# Mutating a minibinder against an archaeal HMA domain protein

The starting design is a 91-residue helical minibinder that lies against an HMA domain-containing protein from Thermosphaera aggregans.

Target: MLIGLSFKLLKLKVRSKGCASCTLTAVRHLLKIPGVKGVRAVGDYLIVVMDPSVDHNRVLNNEELNLYYRVVHWEVVEEAPHGFKLSNG

Starting design: SEKELKKLEKIWVEEDKVLNKIDKIVEKGEPISKKDKRKFLRAAKKLAKIDPKFKKLYKIAKKLVKAGNDEKFFDLAQFFFFQLNKKIAQQ

Predicted complex (target, then binder):
Amino acid sequence: MLIGLSFKLLKLKVRSKGCASCTLTAVRHLLKIPGVKGVRAVGDYLIVVMDPSVDHNRVLNNEELNLYYRVVHWEVVEEAPHGFKLSNG
Amino acid sequence: SEKELKKLEKIWVEEDKVLNKIDKIVEKGEPISKKDKRKFLRAAKKLAKIDPKFKKLYKIAKKLVKAGNDEKFFDLAQFFFFQLNKKIAQQ
């Protein structure tokens, strides 16, 4: 299925701007960015999975993400072509 | 519709939560418990009832749990979740 596909992960450490129920609104808007494949929410991280060709700044500069969250740091991780692993970092 | 989107988002949260737990188990090299596999299947069933496209994936996931094939189950579960993400983006 997804084994053998190459992905780029953008790990965002985030702090909510006070809207506890706004995570899914931000996630939904990130998913509309062309080439974004999925989002995972792990603790205080949002992990954005995208095609390797996607400029990760399109995620970082997304208005809805920044409306609801402060990104306190971020990291790009490029996956090996043999699978998707959220913990590979 | 807003009602459908809310249902999809609840399923998203449920699947994300289970997959986060499964990720940690897989990272440790441990077998995925049947309990955690069934938690994923419960959430996946809700989506399968809403959208026939997901029914085929759900049936395959059930077969993989019965067969005890953790690697293919985990890969399929991740694919299922990406398809749910795509569906949410289309709303």
């Amino acid at each position: 299925m997804l084994i053998g596909l190459s992905f780029k992960l953008l790990k965002l450490k985030v702090r909510s701007k006070g809207c506890a129920s706004c995570t899914l609104t931000a996630v939904r808007h990130l998913l509309k960015i062309p080439g974004v494949k999925g989002v995972r929410a792990v603790g205080d991280y949002l992990i954005v999975v995208m095609d390797p060709s996607v400029d990760h700044n399109r995620v970082l500069n997304n208005e809805e993400l920044n409306l609801y969250y402060r990104v306190v740091h971020w990291e790009v991780v490029e996956e090996a072509p043999h699978g998707f692993k959220l913990s590979n970092g | 519709s807003e009602k459908e989107l809310k249902k999809l988002e609840k399923i998203w949260v449920e699947e994300d939560k289970v997959l986060n737990k499964i990720d940690k188990i897989v990272e440790k090299g441990e077998p995925i418990s049947k309990k955690d596999k069934r938690k994923f299947l419960r959430a996946a069933k809700k989506l399968a009832k809403i959208d026939p496209k997901f029914k085929k994936l759900y049936k395959i996931a059930k077969k993989l749990v019965k067969a005890g094939n953790d690697e293919k189950f985990f890969d399929l579960a991740q694919f299922f979740f990406f398809q749910l993400n795509k569906k949410i983006a289309q709303q």

The structures here are models, and each effect on binding is a computed judgment of the modelled interface, not a measurement.

The binder's helix 1 runs from a target helix bearing L24, V27 and R28 to a target strand bearing V39, R40 and A41. Its helix 4 reaches the same helix and strand, as well as loops near both ends of the target chain. Each mutant is compared with the current lead, initially the starting design. Residues belong to the binder unless marked as the target's.

## 1. D to E at position 23

D23, in helix 1, forms a salt bridge with target R40 and rests against target L86. The mutation is predicted to weaken binding greatly. E23 keeps the bridge but leaves L86, while W12, Q78 and F82 lose contact with target V39, F84 and V49, respectively. The charge is unchanged, so the extra length probably disturbs the fit.

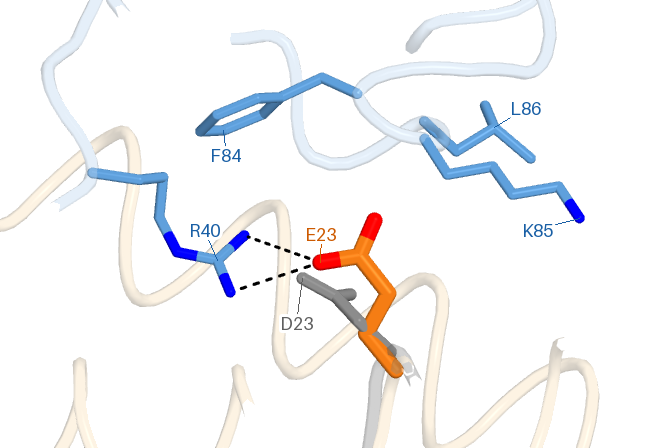
D to E at position 23 near target R40 and L86, with the old side chain gray, the new one orange and target residues blue. In every panel, a dashed line is a polar contact in that particular model; a bond that most other predictions lack is treated as absent in the text.

## 2. D to L at position 16

D16, in helix 1, pairs with the charge of target R40, lies against target A41 and hydrogen-bonds to its backbone. Leucine is predicted to diminish binding sharply. It touches both residues but makes neither polar interaction, and W12 loses target V39. A hydrocarbon side chain likely leaves the strand's backbone without a partner.

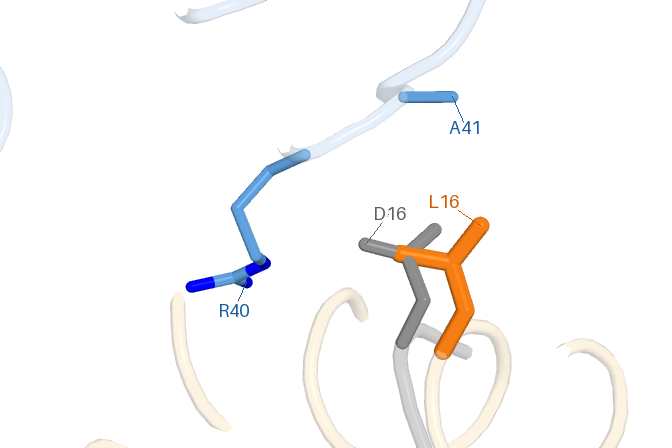
D to L at position 16, beside target R40 and A41.

## 3. D to E at position 23 and E to K at position 71

D23 meets target R40 and L86, whereas E71, in helix 4, has no lasting contact with the target. Together the mutations are predicted to weaken binding severely. E23 again keeps the bridge and loses L86, and K71 finds no partner. W12 leaves target V39, while Q78 gains target G83. The change at 23 is costly alone and could account for the result.

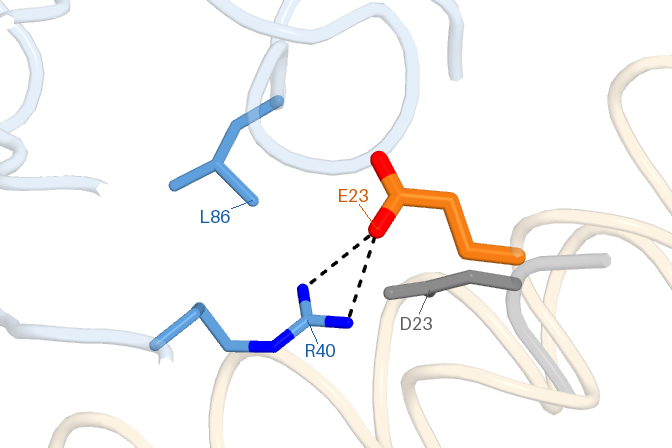
D to E at position 23, shown with target R40 and L86.

## 4. N to Y at position 20 and F to L at position 79

N20, in helix 1, hydrogen-bonds to target R40 and the backbone of target A41. F79, in helix 4, covers target M1 and L2. This mutant is predicted to diminish binding substantially. The binder shifts, placing Y20 against target V42 and L79 against target L86, and loosening helix 1 from target L24 and V27. The lost hydrogen bonds, the lost ring at 79 or both may be responsible.

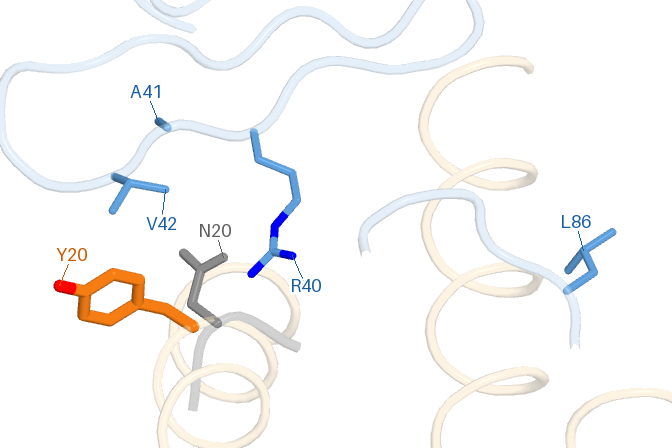
N to Y at position 20, near target R40, A41 and V42.

## 5. E to N at position 9

E9, in helix 1, lies along target L24 and forms a salt bridge with target R28. Asparagine is predicted to weaken binding considerably. N9 still touches L24, but the bridge is gone, suggesting that glutamate's charge and reach suit this part of the target helix.

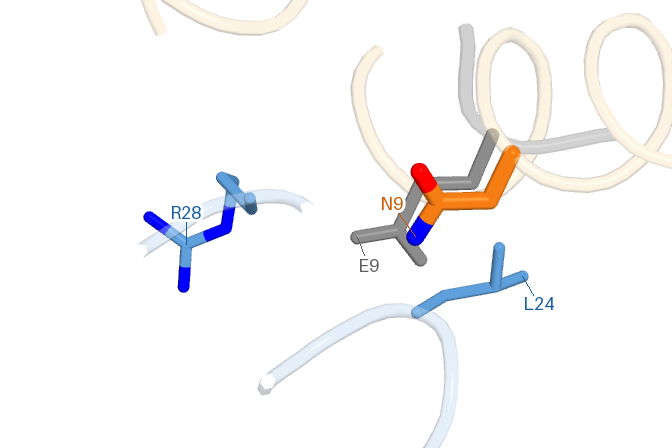
E to N at position 9, facing target L24 and R28.

## 6. L to Q at position 19

L19, in helix 1, is linked to target R40 by a backbone hydrogen bond. The mutation is predicted to diminish binding. Q19 keeps that bond and also leans against R40. F82 gains target K37 and I88 gains target L31, while W12 loses target V39. These contacts do not clearly explain the decline.

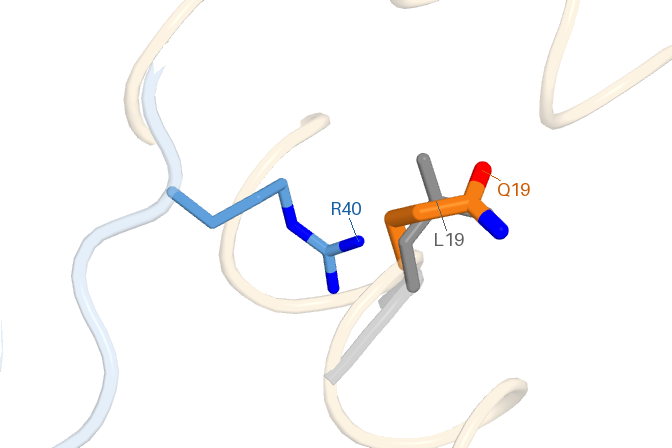
L to Q at position 19, next to target R40.

## 7. Q to Y at position 78

Q78, in helix 4, rests against target F84. Tyrosine here is predicted to weaken binding by a wide margin. Y78 retains F84, and both touches and hydrogen-bonds to target R40, but L19's backbone bond to R40 disappears. The new hydroxyl may compete with helix 1 for the arginine, so an added hydrogen bond need not be a gain.

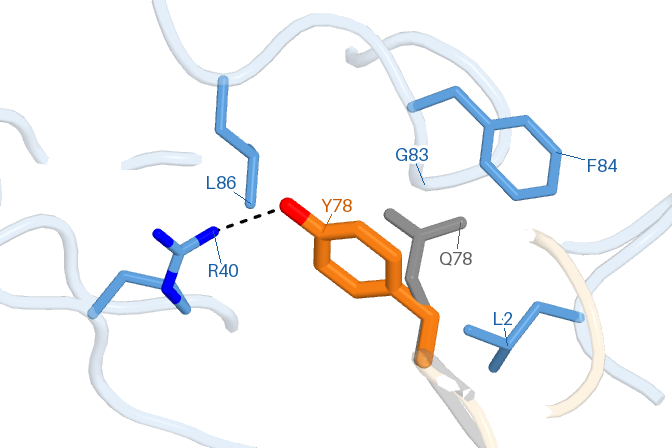
Q to Y at position 78, near target R40 and F84.

## 8. E to K at position 9 and F to M at position 79

E9 contacts target L24 and R28, and F79 covers target M1 and L2. The pair is predicted to diminish binding drastically. The binder can no longer be placed reliably, so its contacts cannot be read. Lysine might repel R28, but its effect cannot be separated from the change at 79.

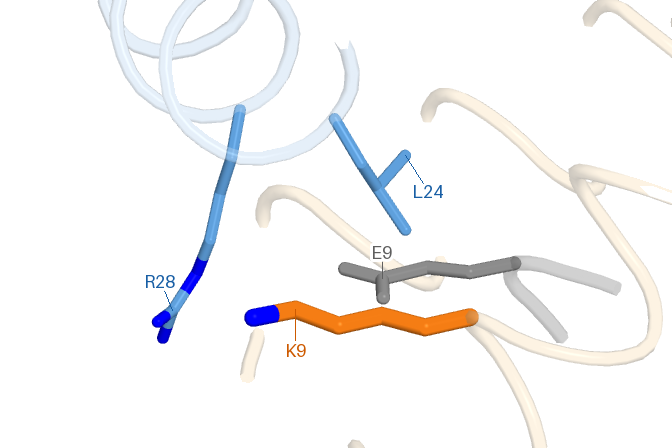
E to K at position 9, with target L24 and R28.

## 9. E to R at position 27 and A to N at position 89

E27, in helix 1, only grazes target S87, while A89, in helix 4, sits against target L31. These mutations are predicted to weaken binding heavily. The modelled arrangement becomes uncertain. Added positive charge may suit this arginine-bearing surface poorly, or polar asparagine may fit badly against L31.

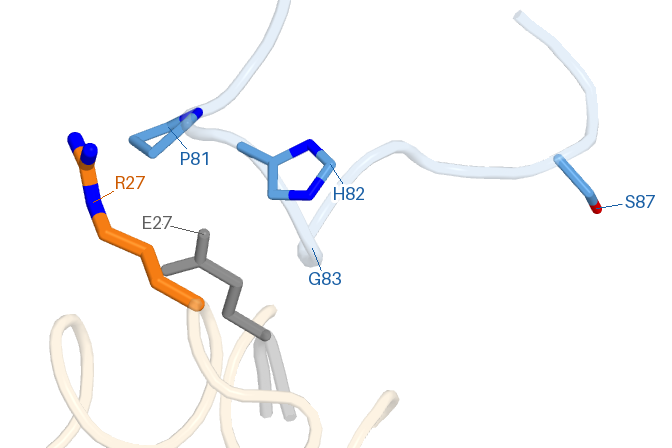
E to R at position 27, near target H82, G83 and S87.

## 10. Q to K at position 78

The current lead is still the starting design, with Q78 against target F84. Lysine is predicted to diminish binding markedly. K78 makes no persistent contact, and W12 loses target V39. A charged, flexible side chain probably prefers water to this spot beside an aromatic ring.

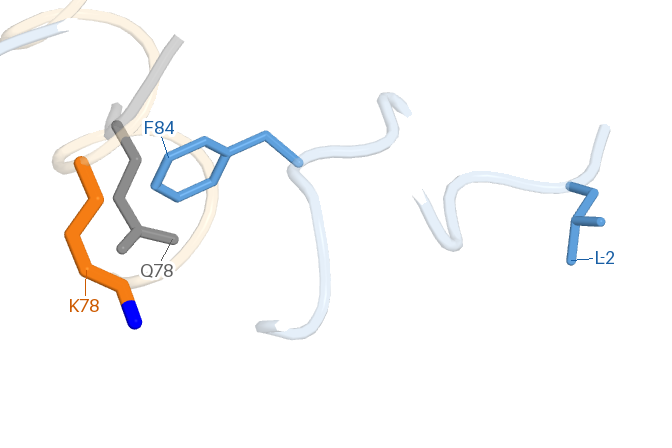
Q to K at position 78, with target L2 and F84.

## 11. Q to F at position 78 and F to W at position 81

Q78 touches target F84, and F81, about a turn along helix 4, lies against target R40. The double mutant is predicted to strengthen binding, and it becomes the current lead.

F78 lines the target loop at H82, G83 and F84, while W81 spans target V39, R40 and F84. L19 and D23 also reach F84, and N20 reaches target V42. In exchange, L19 loses its backbone bond to R40, F82 leaves F84, and D16 no longer lies closely against target A41.

The rings plausibly bury more surface, and phenylalanine lacks the hydroxyl with which Y78 engaged R40. This mutant alone cannot divide the credit between the mutations.

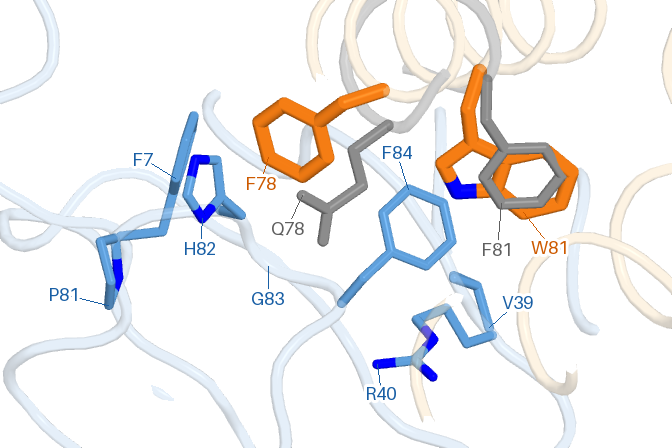
Q to F at position 78 and F to W at position 81, among target V39, R40, H82, G83 and F84.

## 12. D to N at position 16

In the current lead, D16 hydrogen-bonds to the backbone of target A41 but no longer forms a salt bridge with target R40. Asparagine is predicted to boost binding, and it is carried forward with F78 and W81.

N16 keeps the hydrogen bond and settles against A41. L19 recovers its backbone bond to R40, and F79 regains target M1. L19 and D23 leave target F84, and D23 loses a hydrogen bond to the backbone of target K85.

Unlike leucine, asparagine preserves aspartate's shape and ability to hydrogen-bond. With the salt bridge already absent, a neutral amide is probably easier to bury against the strand.

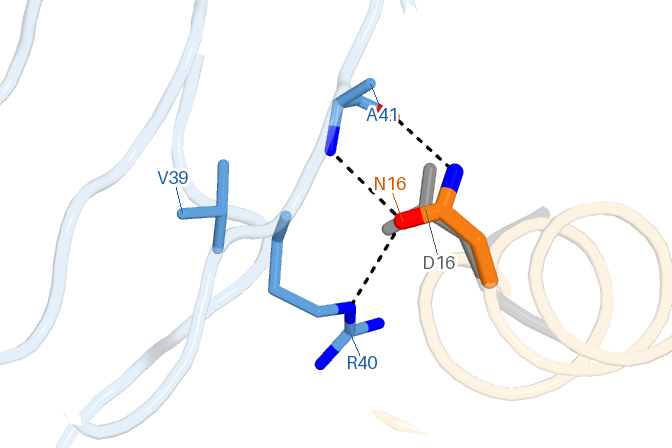
D to N at position 16, alongside target V39, R40 and A41.

## 13. D to Y at position 75

D75, in helix 4, makes only glancing contact with target L2. Tyrosine is predicted to leave binding about the same and is not kept. Y75 merely brushes target L2 and H82, apparently too far out to bury much of its ring.

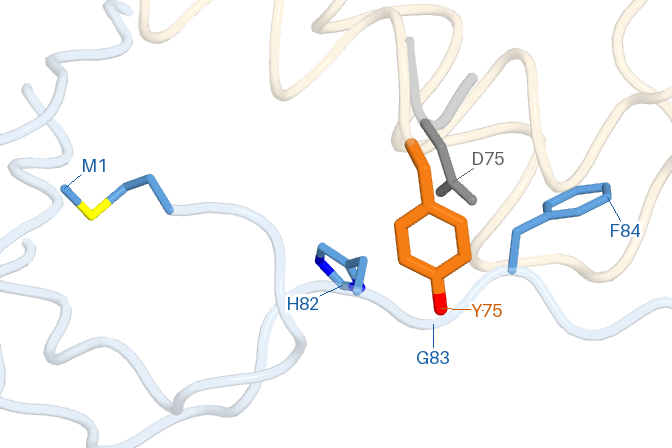
D to Y at position 75, near target M1, H82 and F84.

## 14. E to Q at position 9 and N to S at position 16

In the current lead, E9 touches target L24 without bridging to target R28, and N16 holds the backbone of target A41. Changing both is predicted to weaken binding greatly.

Q9 stays against L24, but S16 loses the backbone bond and touches target R40 instead. The binder shifts, bringing W12 onto target V39, R40 and A41. L5 leaves R28, V13 leaves L24, and N20 loses its hydrogen bond to R40. Serine may be too short to anchor the strand, though the lost charge at 9 could also contribute.

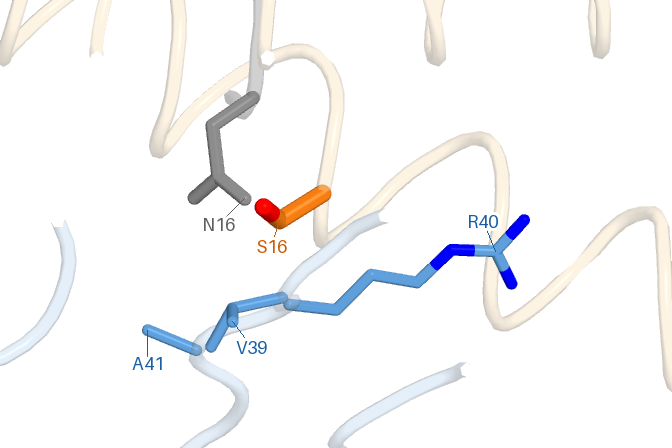
N to S at position 16, beside target V39, R40 and A41.

## 15. W to Q at position 81 and A to Y at position 89

W81 now lies against target R40, and A89 against target L31. The combination is predicted to diminish binding severely. No dependable bound structure emerges. Glutamine removes a broad ring from beside the arginine, and tyrosine may crowd the target helix, but neither is tested alone.

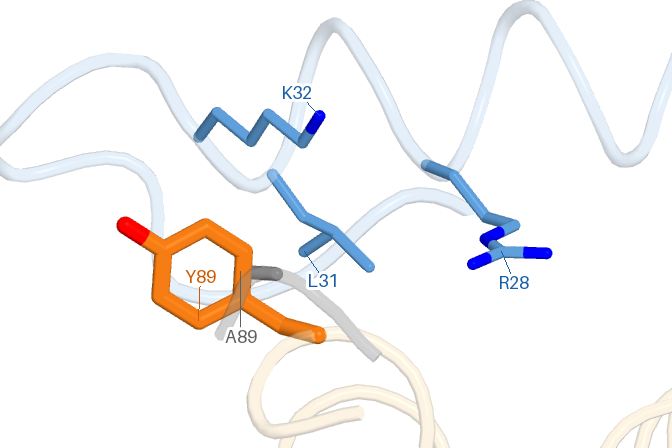
A to Y at position 89, facing target R28, L31 and K32.

## 16. V to L at position 26

V26, in helix 1, has no consistent contact with the target. The mutation is predicted to leave binding essentially unchanged, and the current lead stays. L26 does not engage the target either, which likely explains the indifference.

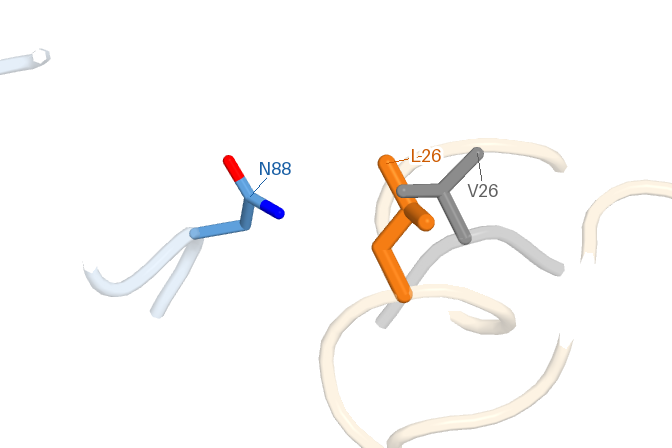
V to L at position 26, shown with target N88.

## 17. W to F at position 81

W81 presents its indole ring to target R40. Restoring the original phenylalanine is predicted to weaken binding, so tryptophan stays. F81 only skims target V39 and R40. F78 gains contact with R40, but L19 loses its backbone bond to it, F79 loses target M1 and F82 loses target F7. This single change shows that tryptophan contributes in the current lead, probably by offering arginine a broader face.

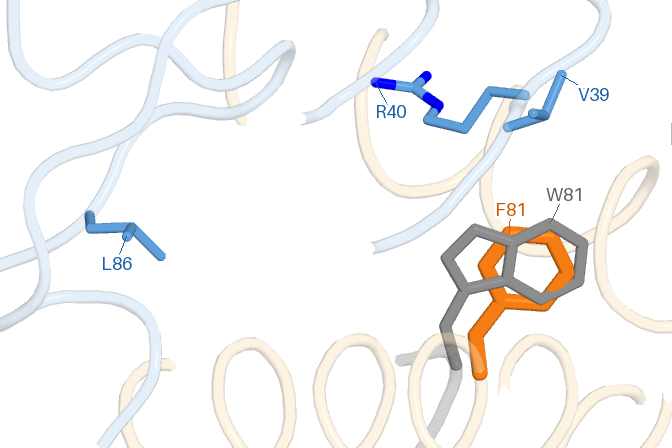
W to F at position 81, near target V39, R40 and L86.

## What the predictions favor

The best design is mutant 12, which carries D to N at position 16, Q to F at position 78 and F to W at position 81. Its modelled interface is confident, and it is predicted to bind far more strongly than the starting design.

Final design: SEKELKKLEKIWVEENKVLNKIDKIVEKGEPISKKDKRKFLRAAKKLAKIDPKFKKLYKIAKKLVKAGNDEKFFDLAFFFWFQLNKKIAQQ

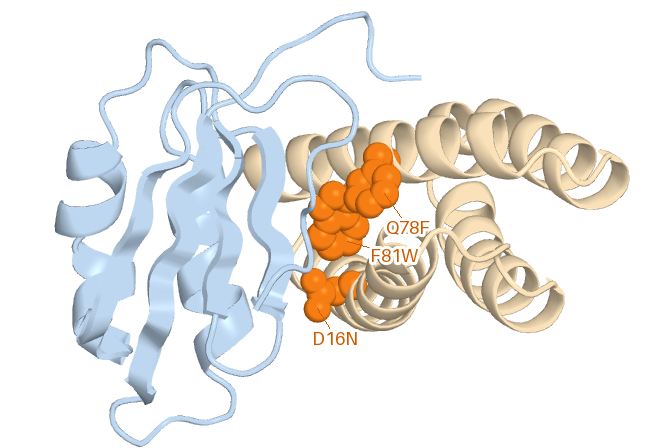
The final complex, with the target pale blue, the binder pale orange and the side chains that differ from the start as orange spheres.

The predictions favor compact polar side chains along the target strand. N16 and N20 hydrogen-bond to the backbone of target A41, while N20, D23 and the backbone of L19 engage target R40. N85 bonds to the backbone of target V39, though it is never varied.

Beside these, the predictions favor aromatic rings on helix 4. W81 covers target R40, and F78, supported only in combination with W81, ends up against target L86. F79 meets target M1, and F82 meets target L2, F7 and V49. The target helix takes mostly nonpolar contacts from L5, W12, V13, I88 and A89, with glutamate the preferred residue tried at 9.

The changes to avoid are leucine at 16, a longer acid at 23, asparagine at 9, glutamine at 19, tyrosine or lysine at 78, and a smaller ring at 81. Extra bulk at the peripheral positions 26 and 75 brings no predicted gain.